# Tuning a nanobody against a RelE/StbE toxin

The target is an addiction module toxin of the RelE/StbE family, from the Terrabacteria group.

Target sequence: MDYKIEFSKKAKKQFKSLPKLFQERLAPQINALASNPRPRGSIQLSGVEEDVYRIRVGDYRIVYEIYDKILLVWIIEMGHRREVYRKK

Starting nanobody, numbered sequentially rather than by an antibody scheme: QVQLQESGGGLVQAGGSLRLSCAASGRTFSIRMMAWFRQTPGKEREFVAAILWSAEFTLYADSVKGRLTISRGNAKNTVSLQMNVLKPDDTAVYYCAADTWEERNSIAYWGQGTQVTVSS

Structure prediction before any mutation:
Amino acid sequence: MDYKIEFSKKAKKQFKSLPKLFQERLAPQINALASNPRPRGSIQLSGVEEDVYRIRVGDYRIVYEIYDKILLVWIIEMGHRREVYRKK
Amino acid sequence: QVQLQESGGGLVQAGGSLRLSCAASGRTFSIRMMAWFRQTPGKEREFVAAILWSAEFTLYADSVKGRLTISRGNAKNTVSLQMNVLKPDDTAVYYCAADTWEERNSIAYWGQGTQVTVSS
Repeated sequence: MDYKIEFSKKAKKQFKSLPKLFQERLAPQINALASNPRPRGSIQLSGVEEDVYRIRVGDYRIVYEIYDKILLVWIIEMGHRREVYRKK
Repeated sequence: QVQLQESGGGLVQAGGSLRLSCAASGRTFSIRMMAWFRQTPGKEREFVAAILWSAEFTLYADSVKGRLTISRGNAKNTVSLQMNVLKPDDTAVYYCAADTWEERNSIAYWGQGTQVTVSS
């Protein structure tokens, strides 16, 4: 039972902008979500208007949604843990 | 609560086309995704197509890729399924379904279904 992995426009841009070495580090972790969308260490980011999950790969975070009934993992965005997200 | 109403089913010859429509009403602001499923007697409902509401991203089952197109309809809170080059194997009851943020990771709302029959 494998989920499809699909990327938002934002996430595609973010991934393509990474140095090749980082793409090679992140891709296996993203692809692993297909067989296990809630891996050990994943965190559900709960809020009134959000139902999203997060995993970490080194200093990067990947934020995604899960649609179990259509077997889809929707990658919303990814970014350096660096303070861009924290400053907001 | 969301209510779903399908329309547009009917009888069509193989190779023909149909356009299904689904209108959502009620608490539509919380819709996360709308989808089409289909079912033949004695089998479980199978996924056909979905559209992620905010992103307008579309996803299809492999068996229908290139022949069926899901899109937002012209009317508010409506989705359409354009069905082209229909085959007898596409004969089924087609159900509209919706997922909402309040009832995450489940499809909580289903329409009553519309019959599509493709004759050879």

Every structure here, and every gain, loss or tie, is a computational estimate rather than a measurement.

## CDR3 and CDR2 around target Lys69 and Trp74

Q: Does the binder gain or lose affinity with tyrosine in place of Asn105 and leucine in place of Ile107? In the starting design, our first reference, Asn105 grazes target Lys69 and Ile107 rests against it.

A: It loses predicted affinity. Leu107 keeps the contact, while Tyr105 finds no steady partner. This round cannot separate the two changes.

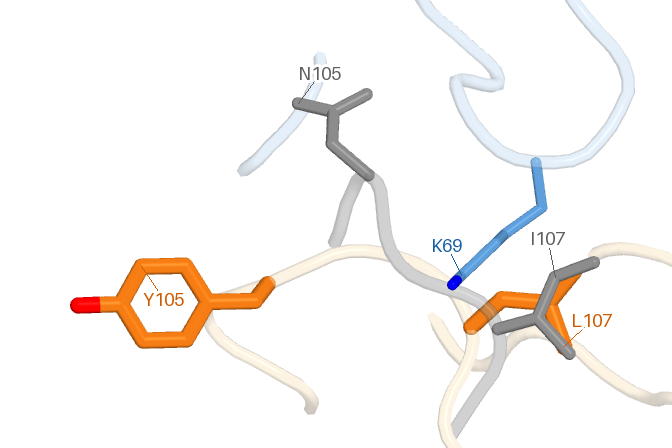
Tyrosine in place of Asn105 and leucine in place of Ile107 near target Lys69, with the old binder overlaid on the new pose (old side chains gray, new orange, target blue). In every panel, a dashed line is a polar contact in that particular model; some don't hold up in repeat predictions, and the text doesn't count them.

Q: Is isoleucine in place of Leu52, with serine in place of Leu59, an upgrade? Leu52 lies against target Tyr67, Leu72 and Trp74, and Leu59 against target Leu72.

A: No, it's a predicted downgrade, with no reliable pose. Reshaping one greasy side chain and shrinking another probably loosens the hydrophobic fit.

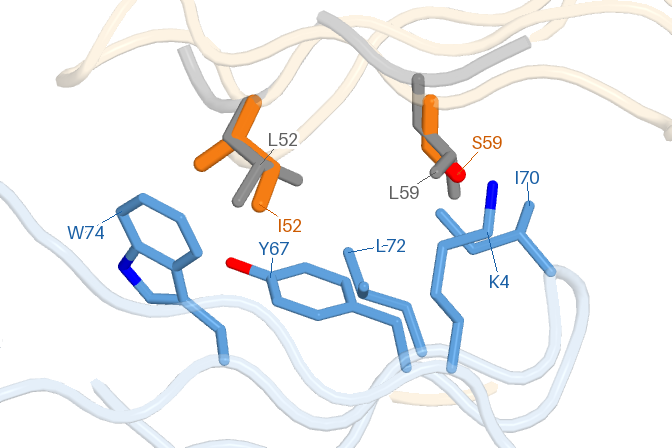
Isoleucine in place of Leu52 and serine in place of Leu59, near target Tyr67, Leu72 and Trp74.

Q: How do serine in place of Ala55 and leucine in place of Ile107 affect the favourability of binding? The old residues touch target Trp74 and Lys69, respectively.

A: It is predicted to rise, and this becomes the reference. Both contacts persist, binder Asn105 gains hydrogen bonds to target Asp68, and binder Arg32 forms a salt bridge with target Glu65. Those hydrogen bonds may explain the contrast with the first round, which had Leu107 but replaced Asn105.

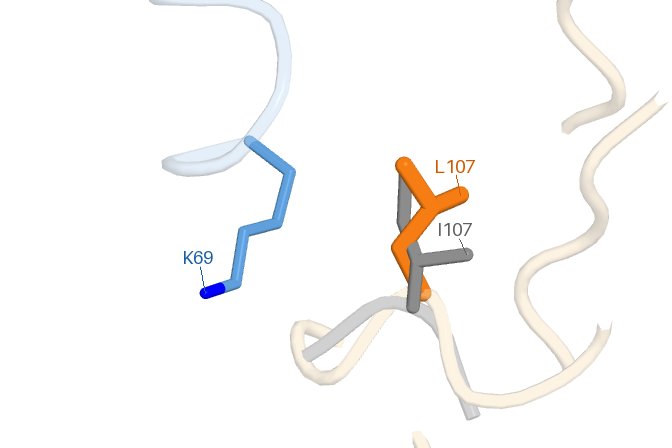
Leucine in place of Ile107, beside target Lys69.

Q: Will the binder do worse or better with arginine in place of Ser54, which has no steady target contact?

A: It is expected to bind about equally, so the reference stays. Arg54 only brushes target Lys87, a fellow positive charge that offers no salt bridge.

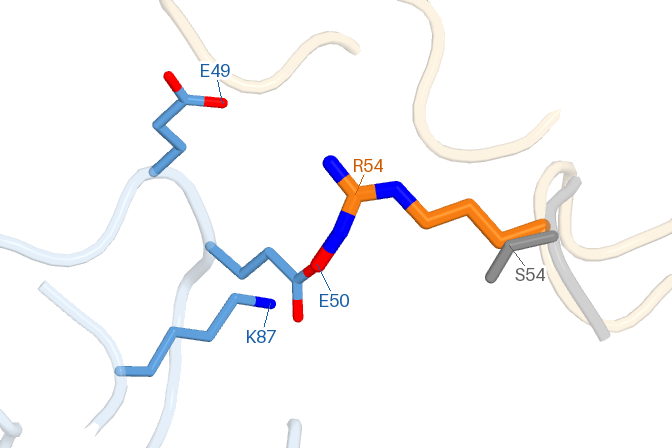
Arginine in place of Ser54, with target Glu49, Glu50 and Lys87.

Q: What happens to complex formation with lysine in place of Leu52, which touches target Tyr67, Leu72 and Trp74?

A: It is predicted to be strongly disfavoured, and no dependable pose emerges. Burying a charge against this hydrophobic patch is probably costly.

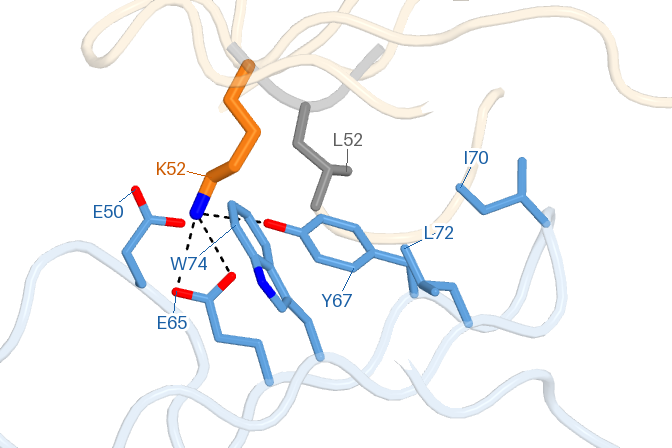
Lysine in place of Leu52, near target Tyr67, Leu72 and Trp74.

Q: Is affinity gained or lost with serine in place of Leu52 and arginine in place of Leu107? Leu52 covers that same patch, and Leu107 leans on target Lys69.

A: Predicted affinity falls sharply, and the pose is uncertain. Serine may leave the patch uncovered, arginine may repel the lysine, or both.

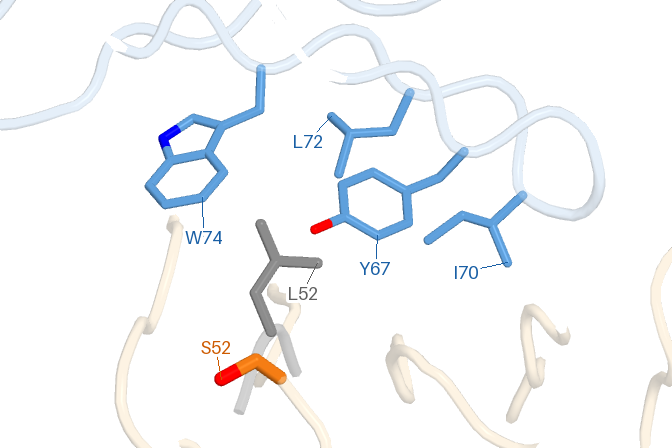
Serine in place of Leu52, near target Tyr67, Leu72 and Trp74.

## Target Asp51, Ile70 and Glu49

Q: Is proline in place of Arg104, which rests on target Asp51, an upgrade?

A: Yes, a large predicted upgrade, and the new reference. Pro104 keeps that contact, binder Leu59 reaches target Ile70, and binder Asn105 trades a hydrogen bond to the target's Asp68 side chain for one to its Ile66 backbone. Proline restricts the backbone, so it may hold CDR3 in a shape suited to binding.

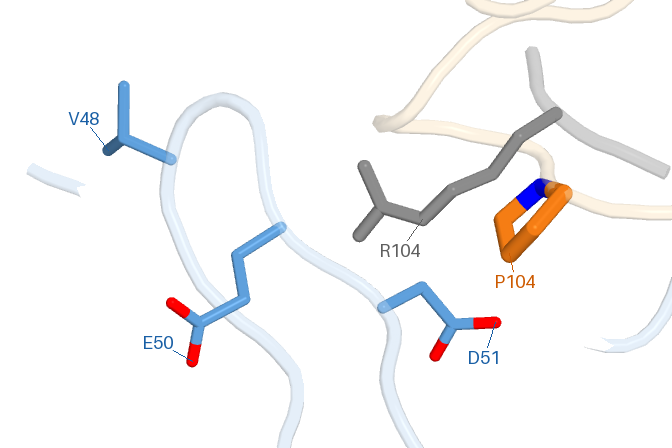
Proline in place of Arg104, with target Val48, Glu50 and Asp51.

Q: How does isoleucine in place of Arg32 affect the favourability of binding? Arg32 forms a salt bridge with the target's Asp51, hydrogen-bonds to its Ile66 backbone and lies against its Tyr67.

A: Computed favourability drops steeply. Ile32 makes no lasting contact, presumably because a short, nonpolar side chain has neither arginine's reach nor its bonding groups.

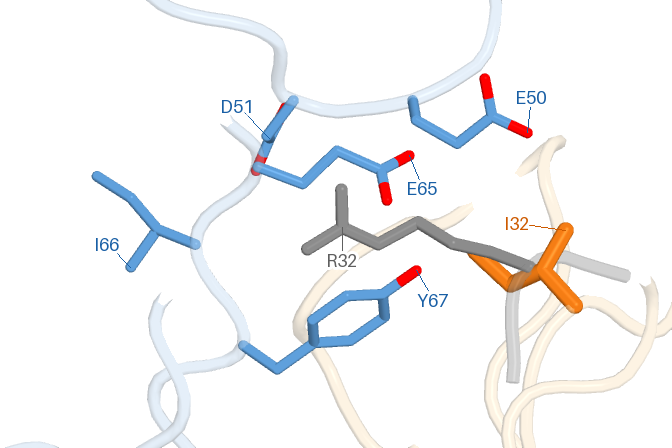
Isoleucine in place of Arg32, with target Asp51, Ile66 and Tyr67.

Q: Will binding be worse or better with phenylalanine in place of Ala50 and proline in place of Ser106? Ala50 sits against target Ile70, and Ser106 skims target Lys69.

A: Far worse, by prediction, with no trustworthy pose. The ring may crowd a tight space, or proline may distort CDR3.

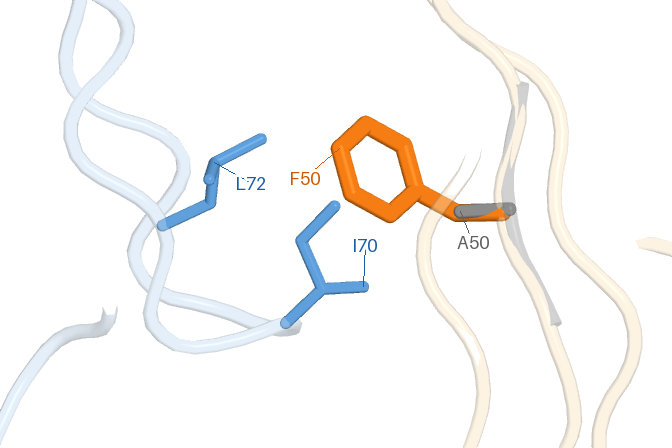
Phenylalanine in place of Ala50, overlaid on the earlier design's pose, with target Ile70 and Leu72.

Q: What do arginine in place of Ser54 and glutamate in place of Asp99 do to complex formation? Ser54 has no steady partner, and Asp99 grazes target Tyr67.

A: It is predicted to be favoured, and both changes enter the reference. Arg54 now lies against target Glu49, forming a salt bridge and a hydrogen bond to its backbone. Glu99 only brushes target Tyr67 and Lys69, while binder Asp62 pairs with target Lys4. The new charge pairs plausibly help, but Arg54 alone was neutral earlier, so any benefit from it may depend on Glu99 or Pro104.

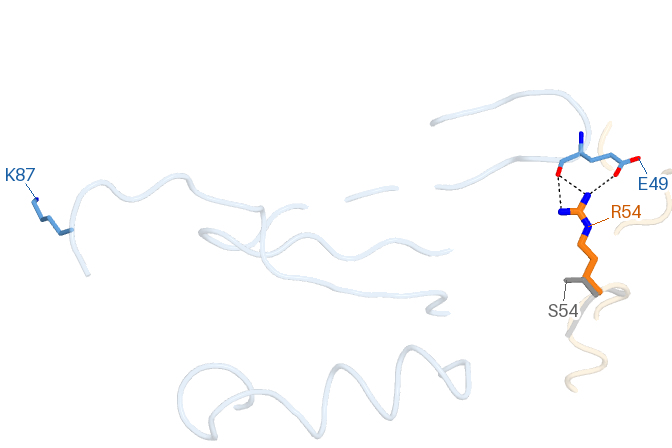
Arginine in place of Ser54, with target Glu49 and Lys87.

## The target surface from Ile66 to Trp74

Q: Does arginine in place of Asn105 gain or lose affinity? Asn105 nestles against target Asp68 and hydrogen-bonds to the target backbone at Ile66 and Asp68.

A: It loses a great deal of predicted affinity. Arg105 bonds to target Tyr53 instead and sits near target Arg38. Lost backbone bonds and charge repulsion are likely causes.

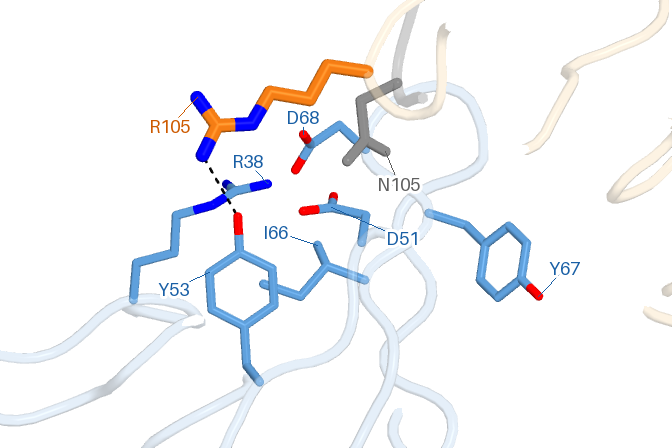
Arginine in place of Asn105, with target Arg38, Tyr53, Ile66 and Asp68.

Q: Is proline in place of Leu52, with isoleucine in place of Leu59, an upgrade? Leu52 spans target Tyr67, Leu72 and Trp74, while Leu59 touches target Ile70 and Leu72.

A: No, it's a large predicted downgrade. Pro52 retains only target Tyr67, and Ile59 only target Leu72, suggesting that too little of the hydrophobic surface stays covered.

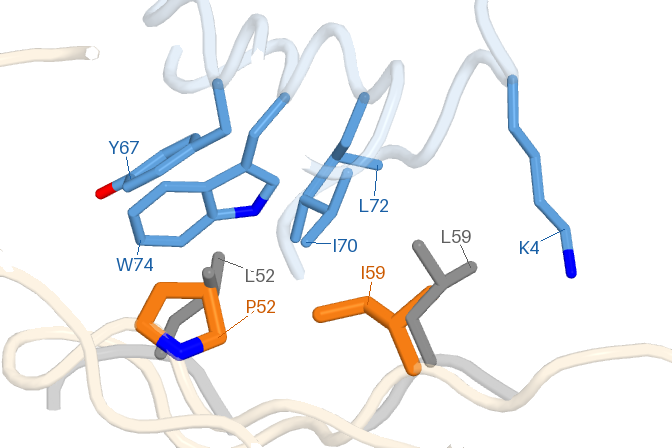
Proline in place of Leu52 and isoleucine in place of Leu59, near target Tyr67, Ile70, Leu72 and Trp74.

Q: How does the favourability of binding respond to isoleucine in place of Leu52 and threonine in place of Ser55? Both old residues touch target Trp74, and Leu52 also meets target Tyr67 and Leu72.

A: It is predicted to fall a long way. Neither new residue holds target Trp74, though Ile52 keeps its other partners. Both branch close to the backbone, which may fit poorly here.

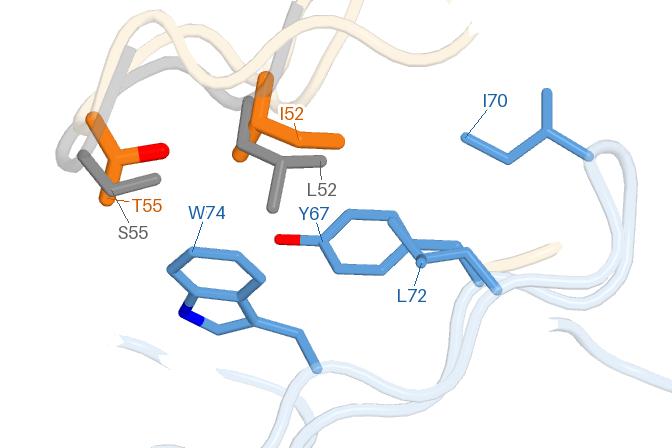
Isoleucine in place of Leu52 and threonine in place of Ser55, near target Tyr67, Leu72 and Trp74.

Q: Will binding be worse or better with alanine in place of Ser55, which rests on target Trp74?

A: It is predicted to be about the same, so the reference keeps serine. Alanine makes the same contact. This reversal hints that Leu107 drove the third round's gain, although the binder has changed since.

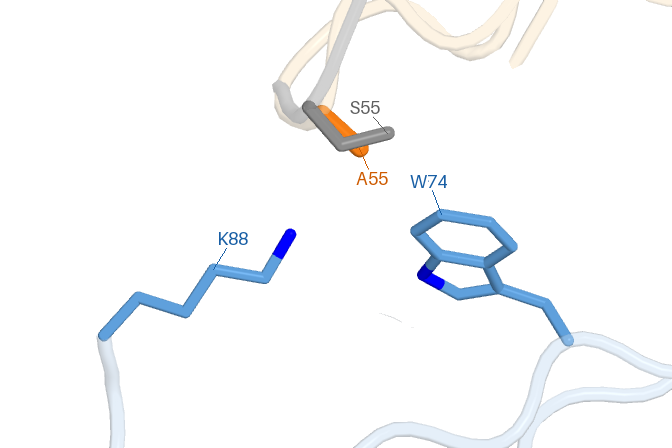
Alanine in place of Ser55, with target Trp74 and Lys88.

Q: How does complex formation fare with lysine in place of Arg32 and leucine in place of Pro104? Arg32 engages target Asp51, Ile66 and Tyr67, and Pro104 touches target Asp51.

A: It is predicted to be strongly disfavoured. The pose shifts, Leu104 has no steady partner, and Lys32 keeps the salt bridge and ring contact but loses the backbone hydrogen bond. Either that loss or a looser CDR3 could be responsible.

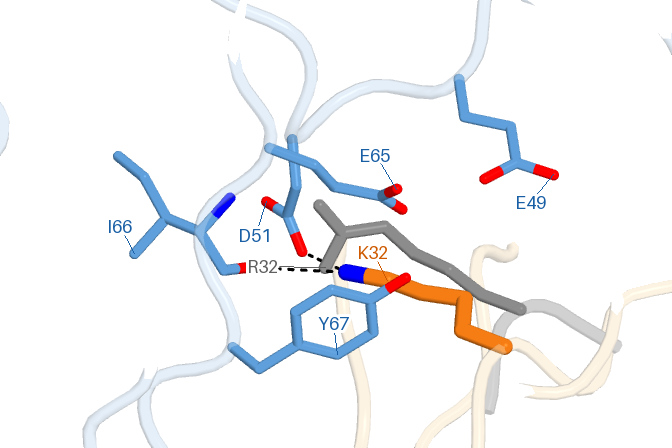
Lysine in place of Arg32, with target Asp51, Ile66 and Tyr67.

Q: Is affinity gained or lost with methionine in place of Leu52, the partner of target Tyr67, Leu72 and Trp74?

A: Predicted affinity falls. Met52 exchanges target Trp74 for target Ile70 and keeps the rest. Leucine's shape seems to matter as well as its greasiness.

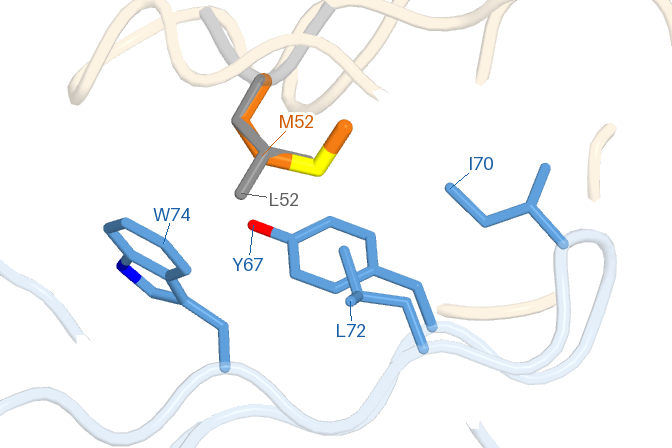
Methionine in place of Leu52, near target Tyr67, Ile70, Leu72 and Trp74.

Q: Is tryptophan in place of Met33, with glutamate in place of Ser106, an upgrade? Met33 lies on target Tyr67 and Ile70, and Ser106 grazes target Lys69.

A: No, it's a predicted downgrade. Trp33 adds contact with target Lys69, which Glu106 merely brushes. However, binder Ser55 leaves target Trp74 and binder Phe57 leaves target Leu72, so the bulky ring may be nudging CDR2 away.

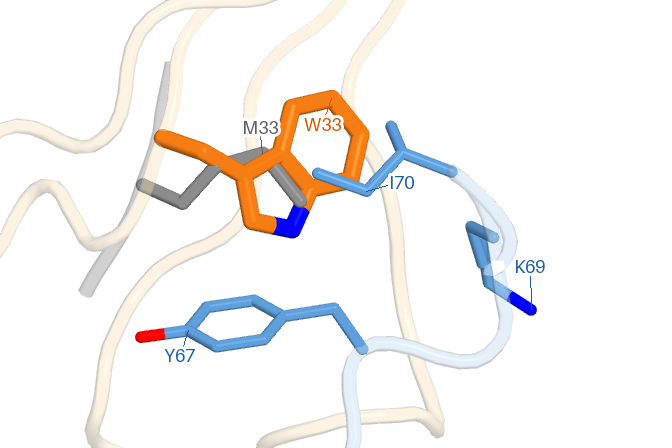
Tryptophan in place of Met33, with target Tyr67, Lys69 and Ile70.

Q: How is the favourability of binding affected by glutamine in place of Arg32, which holds target Asp51, Ile66 and Tyr67?

A: Computed favourability goes down sharply. Gln32 only skims target Asp51, Glu65 and Tyr67. A shorter, neutral side chain apparently cannot replace arginine, even when polar.

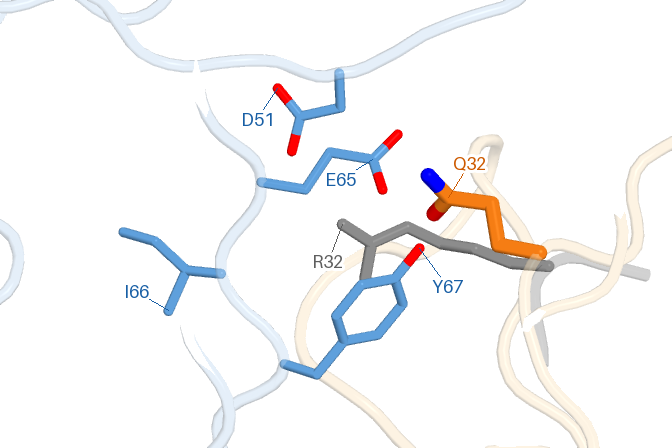
Glutamine in place of Arg32, with target Asp51, Glu65, Ile66 and Tyr67.

## The whole interface

The best design comes from round ten and is predicted to bind far better than the start. It carries Arg54, Ser55, Glu99, Pro104 and Leu107.

Final sequence: QVQLQESGGGLVQAGGSLRLSCAASGRTFSIRMMAWFRQTPGKEREFVAAILWRSEFTLYADSVKGRLTISRGNAKNTVSLQMNVLKPDDTAVYYCAAETWEEPNSLAYWGQGTQVTVSS

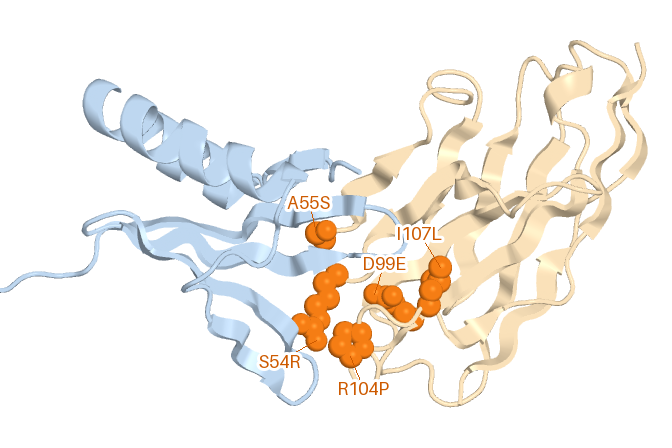
The final complex, with the target pale blue, the binder pale orange and side chains that differ from the start as orange spheres.

The predictions favour a closely fitted hydrophobic cover over target Tyr67, Ile70, Leu72 and Trp74. Leucine is preferred at binder position 52, supported by Met33, Ala50, Phe57 and Leu59, with a small serine or alanine at 55.

Around that patch, they favour binder Arg32 for target Asp51, binder Asn105 for the target backbone, proline at binder position 104 and probably leucine at 107. Binder Arg54, which pairs with target Glu49, is favoured in the company of Glu99 and Pro104.

They argue against charge or a different shape at binder position 52, shorter neutral residues at 32, and arginine at 105. Bulky rings at 33 and 50 also look risky, though each was tried only alongside another change.